Side-chain swaps in an antibody Fv directed at a Rap1a immunity protein domain

This site posed a problem of mixed chemistry: a largely helical surface interleaved acidic and basic side chains with small nonpolar patches, so a binder had to bury greasy atoms without stranding charges. The target was a Rap1a immunity protein domain-containing protein from Hyphomicrobiales. All structures and binding effects were computed and would need experimental confirmation.

Target: MCAVAPALIGMLASAPAQGRLDDTSDKRSGHGLVRACEAEQAAAASWCAAYLMGIADTLTAFGEGGHKGGLCGAAYQIEDLGETFLTWMRKHPQFLDLDMLAGASLALRERWPCR

Starting Fv: VH: QVQLVQSGAEVKKPGSSVKVSCKASGGSSDVLRISWVRQAPGQGLEWMGWIYLFSGYTNYAQKFQGRVIITADESSNTAYMELNSLKSEDTAVYYCAKGPSYDRDGGGLRYNKRIDIWGQGTMVTVSS VL: DIVLTQTPLSLPVSLGDQASISCRSSQSLLDSDGNTYFHWYLQKPGQSPKLLIYKVSNLASGVPDRFSGSGSGTDFTLKISRVEAEDLGVYFCSQVTASYEATFGAGTKLELK

Folding the sequences together gives this model.
Amino acid sequence: MCAVAPALIGMLASAPAQGRLDDTSDKRSGHGLVRACEAEQAAAASWCAAYLMGIADTLTAFGEGGHKGGLCGAAYQIEDLGETFLTWMRKHPQFLDLDMLAGASLALRERWPCR
Amino acid sequence: QVQLVQSGAEVKKPGSSVKVSCKASGGSSDVLRISWVRQAPGQGLEWMGWIYLFSGYTNYAQKFQGRVIITADESSNTAYMELNSLKSEDTAVYYCAKGPSYDRDGGGLRYNKRIDIWGQGTMVTVSS
Amino acid sequence: DIVLTQTPLSLPVSLGDQASISCRSSQSLLDSDGNTYFHWYLQKPGQSPKLLIYKVSNLASGVPDRFSGSGSGTDFTLKISRVEAEDLGVYFCSQVTASYEATFGAGTKLELK
């Protein structure tokens, strides 16, 4: 990737700095989503709410379609999604190394289960 | 109920470093963040920073940026505060503290912006 | 940065007196969510601070009802209707920002005359 680094400042040769320093956000692991949700909890911009809202919308459609693996009766403010996920992950740290969808979907389904 | 237990008092020379530990017990699954607050003799309370135990995500007060390092060992529910380049003005009691965390009971953690549980404090004396 | 200014810094009382402590913030503490994250702590001699009142007026668990808190925006007040010996110590006001940064007032020492 011939990044825009030279045009960025034109000051010096190396611009390693952070690059893609936060690999957890790129790896799709539970670690990455935890960090994103904690950042938002502490009023920093991140991607936790956007990701979780997409999952919640999809799972709600499945629940309304009669699939027991979806969400049912879900009513929430956007901030509730990150809090639900973080609370669930603290009790299930074995999900940190799995794909972030695993913990995210189980956290939401446990909170808004379908019978 | 969560309790925060800190390491013992320390006497340090100027220019050295100190590392204070804070172990959370008795309900540790609900501990989200540990904050560090110090109190110099006869003075008020001064927030130094916090850490999320689970990920190690930190935020430091500007005054301490560059001198304080807050770390965590999630497996033992222990936070650490290391203060470097100590001066006599750093003589203080150092507290760890936490705010309430609600486990799936619907209250919303975002509405609990406060400190409610404090450790017993750790006296750090910096003298030549 | 938010500055909390407490008055008075020392409050001599007799047991049974009413006591009133003020705290003023350099800027409004009304959060964008409509809450005010302003709190009172008591630190008794040789002890850690303990939460007395949270979000302006809510008594913490186990706090007797002789304590009350009031205020809004920038001006806040703690009142004790009848001071008891166990109430002596230093009272701190505090606020917590959206990023969970805390600040504290300088303290008010409630002491016997």

Numbering ran sequentially along each chain. Binder residues carry VH or VL, and unprefixed residues are the target's. Each candidate was built on the incumbent, the best design so far, and compared with it.

1. Grafting R to S at VH position 33 and R to N at VH position 110 onto the starting design greatly loosened its predicted grip. VH R33 had hydrogen-bonded to Q41, while VH R110 had bonded to Q77 and formed salt bridges with D80 and E83. No reliable pose emerged. Short, neutral replacements probably lacked the reach and charge, though neither could be blamed alone.

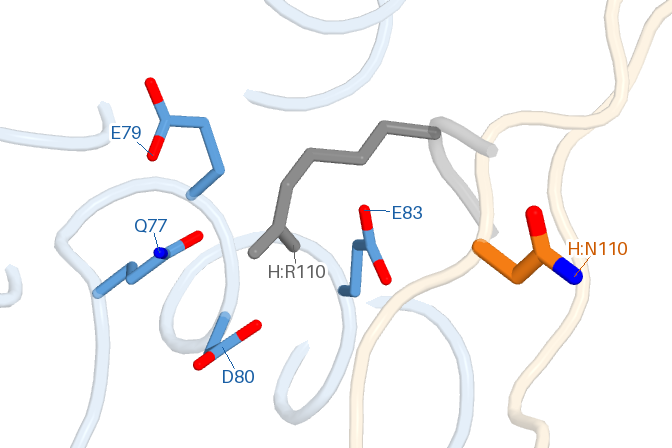
VH R to N at position 110, overlaid on the earlier pose near Q77, E79, D80 and E83, with the old side chain gray, the new one orange and target residues blue. Each close-up shows one of several predicted models, with close polar atoms joined by dashes; only those that persist from model to model count as bonds in the text.

2. With D to E at VH position 30, S to D at VH position 55 and D to W at VH position 103, predicted engagement faded sharply. The aspartates had only grazed R90 and T87, respectively, but VH S55 had hydrogen-bonded to E38. The candidate could not be placed confidently; a carboxylate facing E38 was one plausible cause.

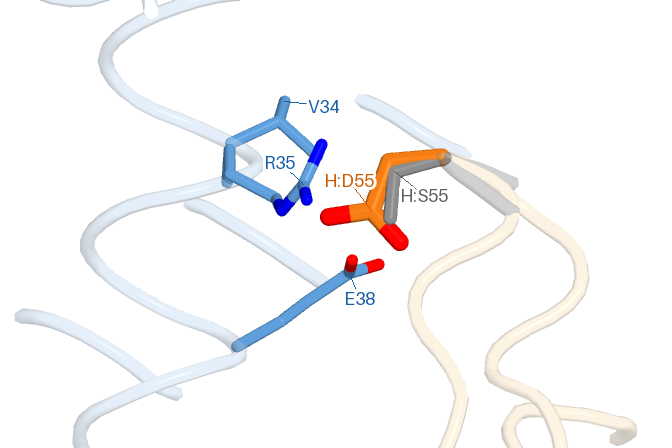
VH S to D at position 55, overlaid on the earlier pose near V34, R35 and E38.

3. Swapping L to E at VH position 32 rendered the binder more potent in the prediction. Leucine had rested against R90; glutamate kept that contact and added a salt bridge, which probably explained the gain. This candidate became the incumbent.

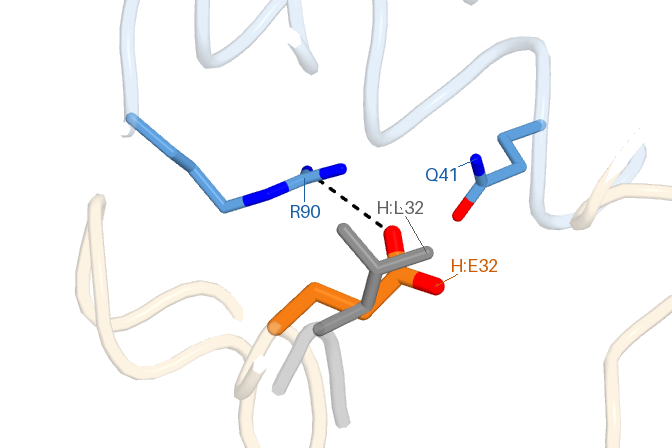
VH L to E at position 32, with Q41 and R90.

4. Judged against the incumbent, the candidate with Y to K at VH position 57 and G to Y at VH position 107 had a far looser predicted hold. VH Y57 had lain across R35, E38 and A39, whereas VH G107 had no steady partner. The resulting pose was uncertain. Lysine may have forfeited the ring's flat surface while bringing positive charge near R35.

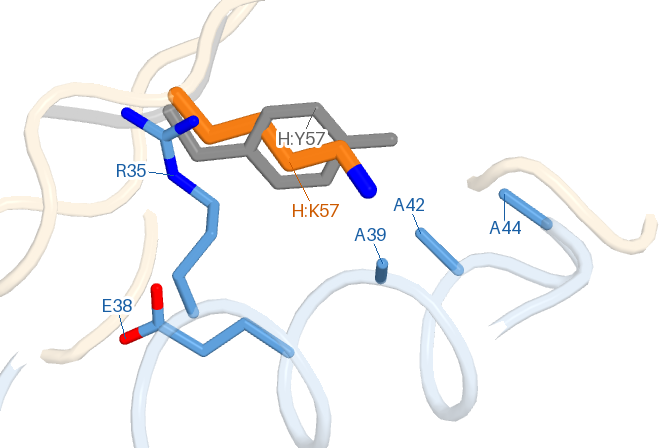
VH Y to K at position 57, overlaid on the earlier pose near R35, E38 and A39.

5. Introducing S to A at VH position 29 and Y to V at VH position 52 greatly weakened the modelled grip, leaving no dependable pose. VH S29 had merely brushed R90, but VH Y52 had pressed against E38 and Q41 and hydrogen-bonded to the latter. Valine, short and without a hydroxyl, seemed the likelier culprit.

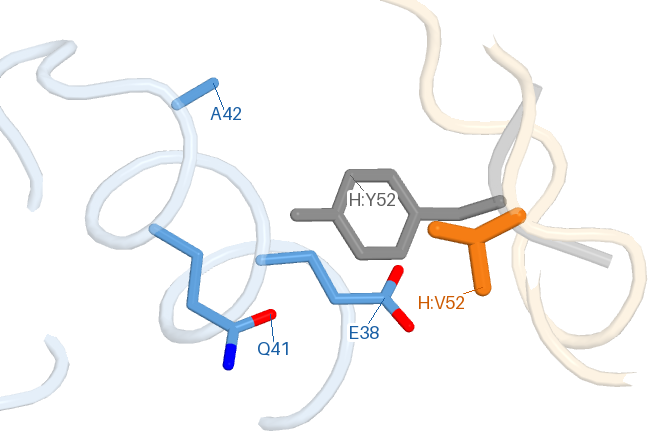
VH Y to V at position 52, with E38, Q41 and A42.

6. For E to L at VH position 32, Y to A at VH position 57 and A to S at VL position 98, computed engagement fell steeply and the placement was unresolved. The swaps removed the salt bridge to R90 and the ring covering R35, E38 and A39; VL A98 had only skimmed Q41, A42 and A43. Leucine had been tolerated at the start, casting more suspicion on the missing tyrosine.

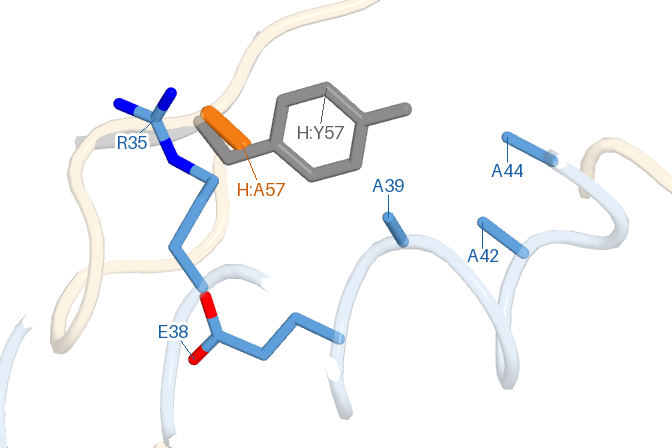
VH Y to A at position 57, overlaid on the earlier pose near R35, E38 and A39.

7. Combining F to L at VH position 54, G to Y at VH position 108 and Y to K at VH position 111 raised predicted potency. VH L54 retained V34, M89, R90 and L96, giving up P93. VH Y108 lay against D80 and E83, where glycine had hardly reached E83. VH K111 lost the hydrogen bond to Q77, and VH R110 its salt bridge to E83. The added tyrosine surface may have outweighed these losses, but no swap was isolated. All were carried forward.

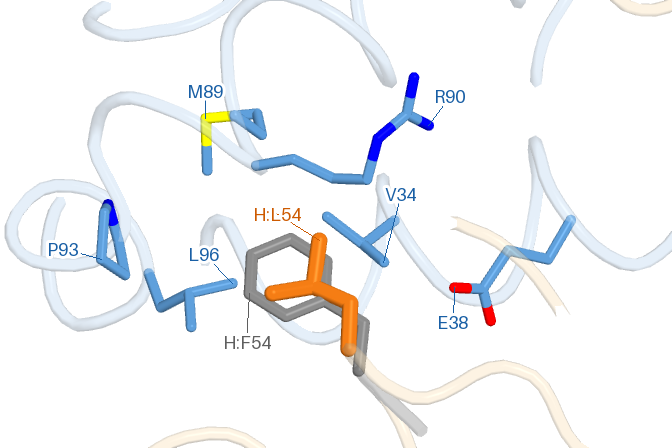
VH F to L at position 54, with V34, M89, R90, P93 and L96.

8. Relative to the new incumbent, V to S at VH position 31 with L to H at VH position 54 gave a much looser computed hold and no trustworthy pose. VH V31 had been marginal to R90, while VH L54 had occupied the patch around V34, M89 and L96. Polar histidine probably suited that greasy surface poorly.

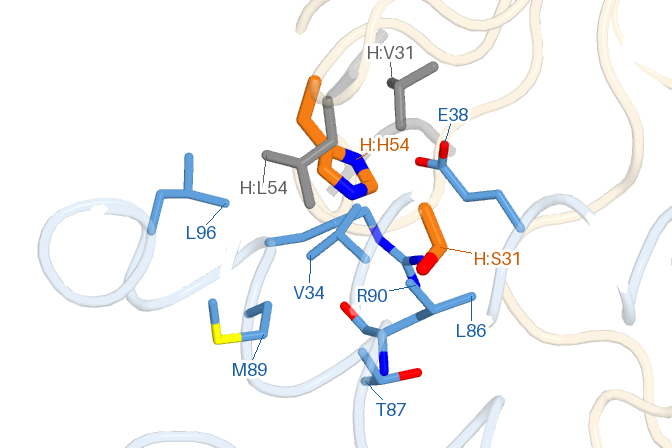
VH L to H at position 54 and V to S at position 31, overlaid on the earlier pose near V34, M89, R90 and L96.

9. Grafting E to L at VH position 32 and Y to F at VL position 100 onto the incumbent improved its predicted grip. Leucine surrendered glutamate's salt bridge to R90 and a hydrogen bond to Q41, but nestled against L86, T87 and R90. VL F100 kept tyrosine's contacts with Q41 and A42. The backbones of VH S28 and VH V31 now bonded to R90, and VH S29 met K91. The loop apparently settled differently, so the better residue at VH position 32 may have depended on context. Both swaps were retained, with the credit undivided.

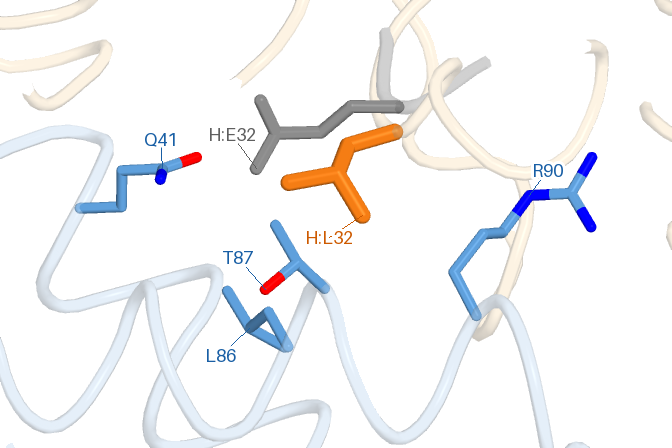
VH E to L at position 32, with Q41, L86, T87 and R90.

10. With L to F at VH position 54 and Y to Q at VH position 108, expected engagement dropped heavily, and no convincing pose remained. VH L54 had contacted V34, M89 and R90, and VH Y108 had covered D80 and E83. Earlier incumbents had accommodated phenylalanine, but had also managed with glycine at VH position 108, so the cause stayed unclear.

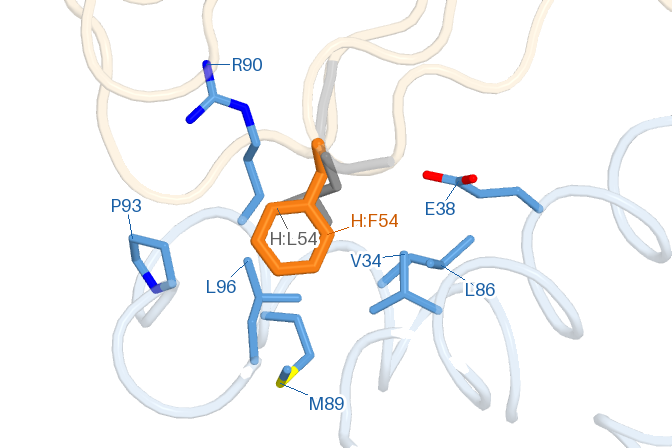
VH L to F at position 54, overlaid on the earlier pose near V34, M89 and R90.

11. Together, S to Q at VH position 29, S to Q at VH position 55 and A to V at VL position 98 rendered the binder far less potent in the model. VH S29 had touched K91, VH S55 had hydrogen-bonded to R35 and E38, and VL A98 had bordered Q41, A42 and A43. The complex was poorly defined; the larger side chains may have crowded it.

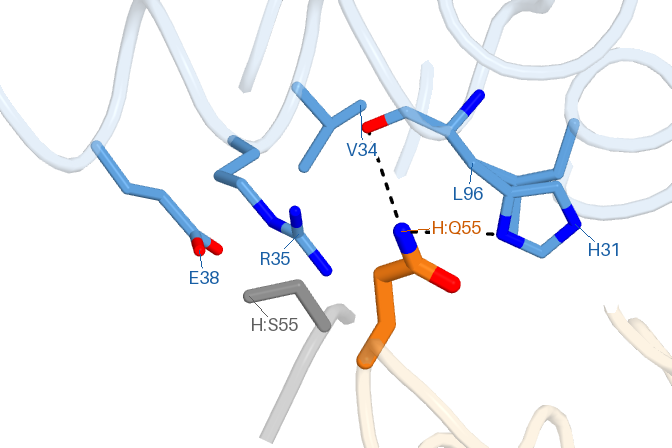
VH S to Q at position 55, with V34, R35 and E38.

12. Against the incumbent, the candidate with Y to F at VH position 57 and L to F at VH position 109 had a far looser predicted hold and no settled placement. VH Y57 had spanned R35, E38 and A39; VH L109 had leaned on E83 and bonded to it through its backbone. The lost hydroxyl or the added bulk could have been responsible.

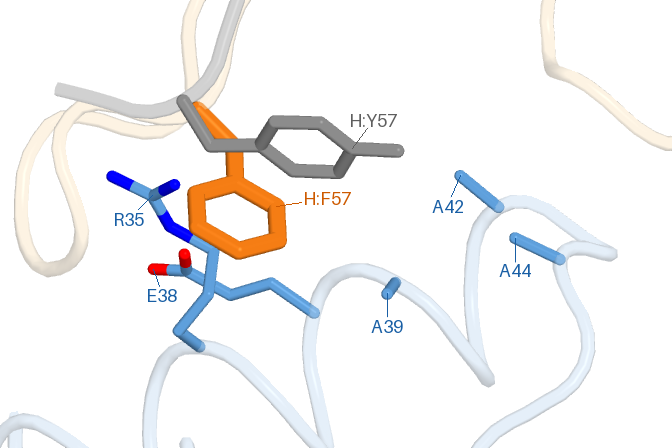
VH Y to F at position 57, overlaid on the earlier pose near R35, E38 and A39.

13. Introducing S to P at VL position 99 greatly loosened the predicted grip. Proline sat against A42, which serine had only grazed, and new contacts appeared elsewhere, including a hydrogen bond from VH S29 to K91. However, VH L32 left T87 and R90, and VH R33 lost its bond to Q41. Proline's rigid backbone may have shifted how the Fv sat.

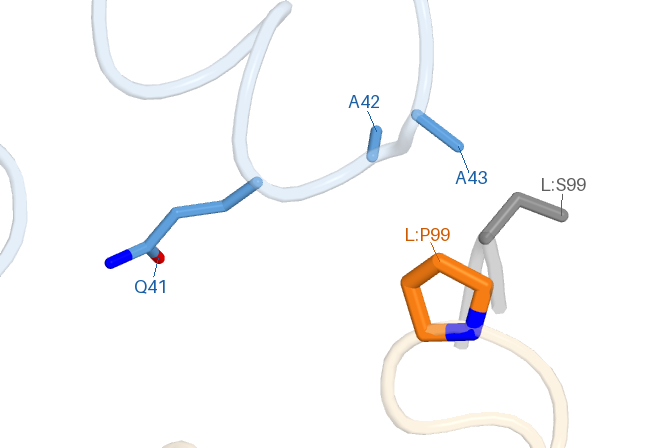
VL S to P at position 99, with Q41, A42 and A43.

14. With Y to I at VH position 52 alone, computed engagement faded sharply and no credible pose was found. As with valine, a branched aliphatic side chain apparently could not replace tyrosine's flat contact with E38 and Q41 or its hydrogen bond to Q41.

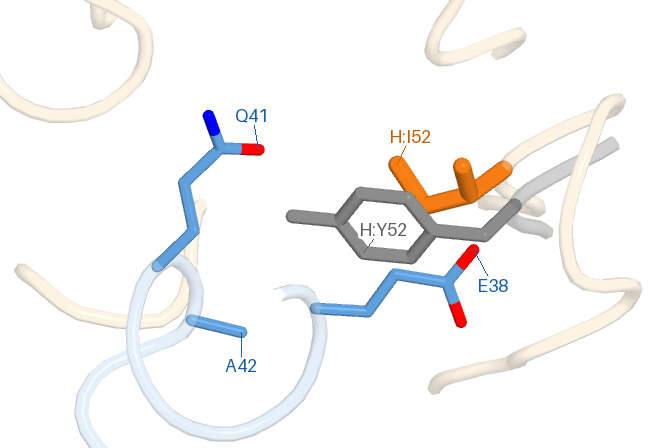
VH Y to I at position 52, overlaid on the earlier pose near E38, Q41 and A42.

15. Swapping Y to W at VH position 102, R to F at VH position 110 and A to T at VL position 98 lowered predicted potency. Tyrosine had rested on E83 and T87, whereas tryptophan scarcely reached E83. VH F110 lay against E79 and D80 and kept the backbone bond to E83, but lost arginine's hydrogen bond to Q77 and salt bridge to D80. VL position 98 remained peripheral. Either VH swap could have accounted for the decline.

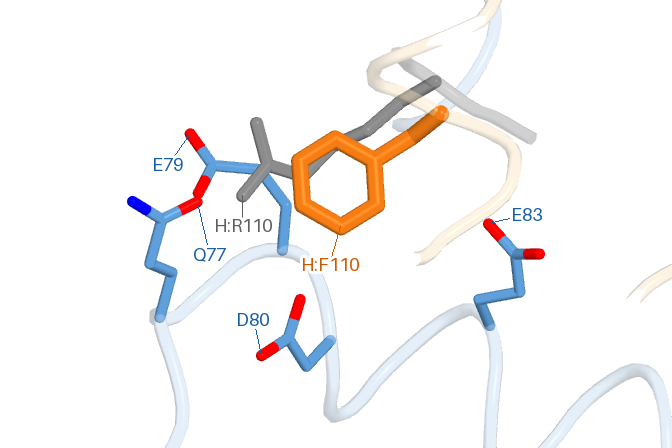
VH R to F at position 110, with Q77, E79, D80 and E83.

16. Judged against the incumbent, the candidate with A to S at VL position 102 had a predicted hold neither appreciably firmer nor looser. Neither residue contacted the target steadily, and the swap was not kept.

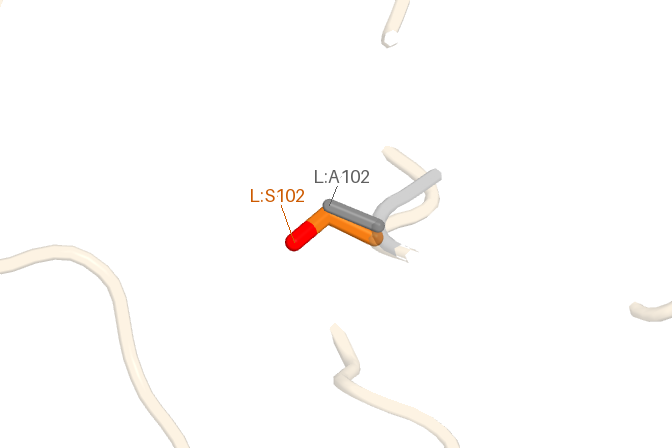
VL A to S at position 102, with no target residue near enough to draw.

17. Grafting S to I at VH position 55 onto the incumbent greatly loosened its expected grip, leaving the pose undetermined. Serine had hydrogen-bonded to R35 and E38. Given that candidates carrying aspartate or glutamine also fared badly, this spot probably needed a small, neutral hydroxyl side chain.

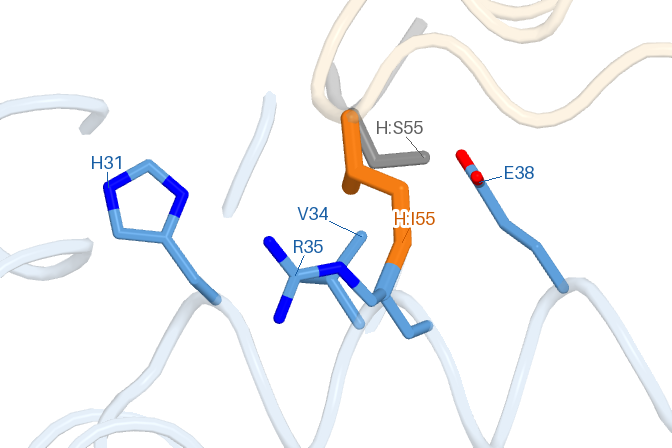
VH S to I at position 55, with V34, R35 and E38.

Candidate 9 was the best overall, with a confidently modelled interface and far better predicted binding than the start. It differed by VH L54, VH Y108, VH K111 and VL F100, VH position 32 having returned to leucine.

Final Fv: VH: QVQLVQSGAEVKKPGSSVKVSCKASGGSSDVLRISWVRQAPGQGLEWMGWIYLLSGYTNYAQKFQGRVIITADESSNTAYMELNSLKSEDTAVYYCAKGPSYDRDGGYLRKNKRIDIWGQGTMVTVSS VL: DIVLTQTPLSLPVSLGDQASISCRSSQSLLDSDGNTYFHWYLQKPGQSPKLLIYKVSNLASGVPDRFSGSGSGTDFTLKISRVEAEDLGVYFCSQVTASFEATFGAGTKLELK

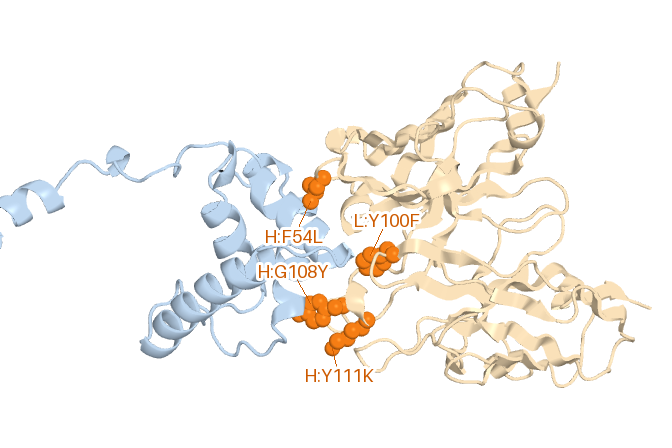
The whole final complex, with the target pale blue, the binder pale orange and side chains differing from the start as orange spheres.

The predictions favored tyrosine at VH position 52 against E38 and Q41, and serine at VH position 55 between R35 and E38, the preferences best supported by single swaps. Combined swaps suggested keeping VH Y57 over R35, E38 and A39, VH R33 at Q41, and a nonpolar residue at VH position 54 against V34 and M89. The acidic stretch from E79 to E83 appeared to suit VH R110, flanked by VH Y102, VH Y108 and VH L109. R90 accepted either glutamate or leucine at VH position 32, and in the final model also engaged the neighboring backbone and framework residues VH E74 and VH N77. VH W50 and VL F100 covered A42. The predictions disfavored branched aliphatics at VH positions 52 and 55, proline at VL position 99 and, less certainly, an acid facing E38, histidine on the nonpolar patch or an uncharged residue at VH position 110.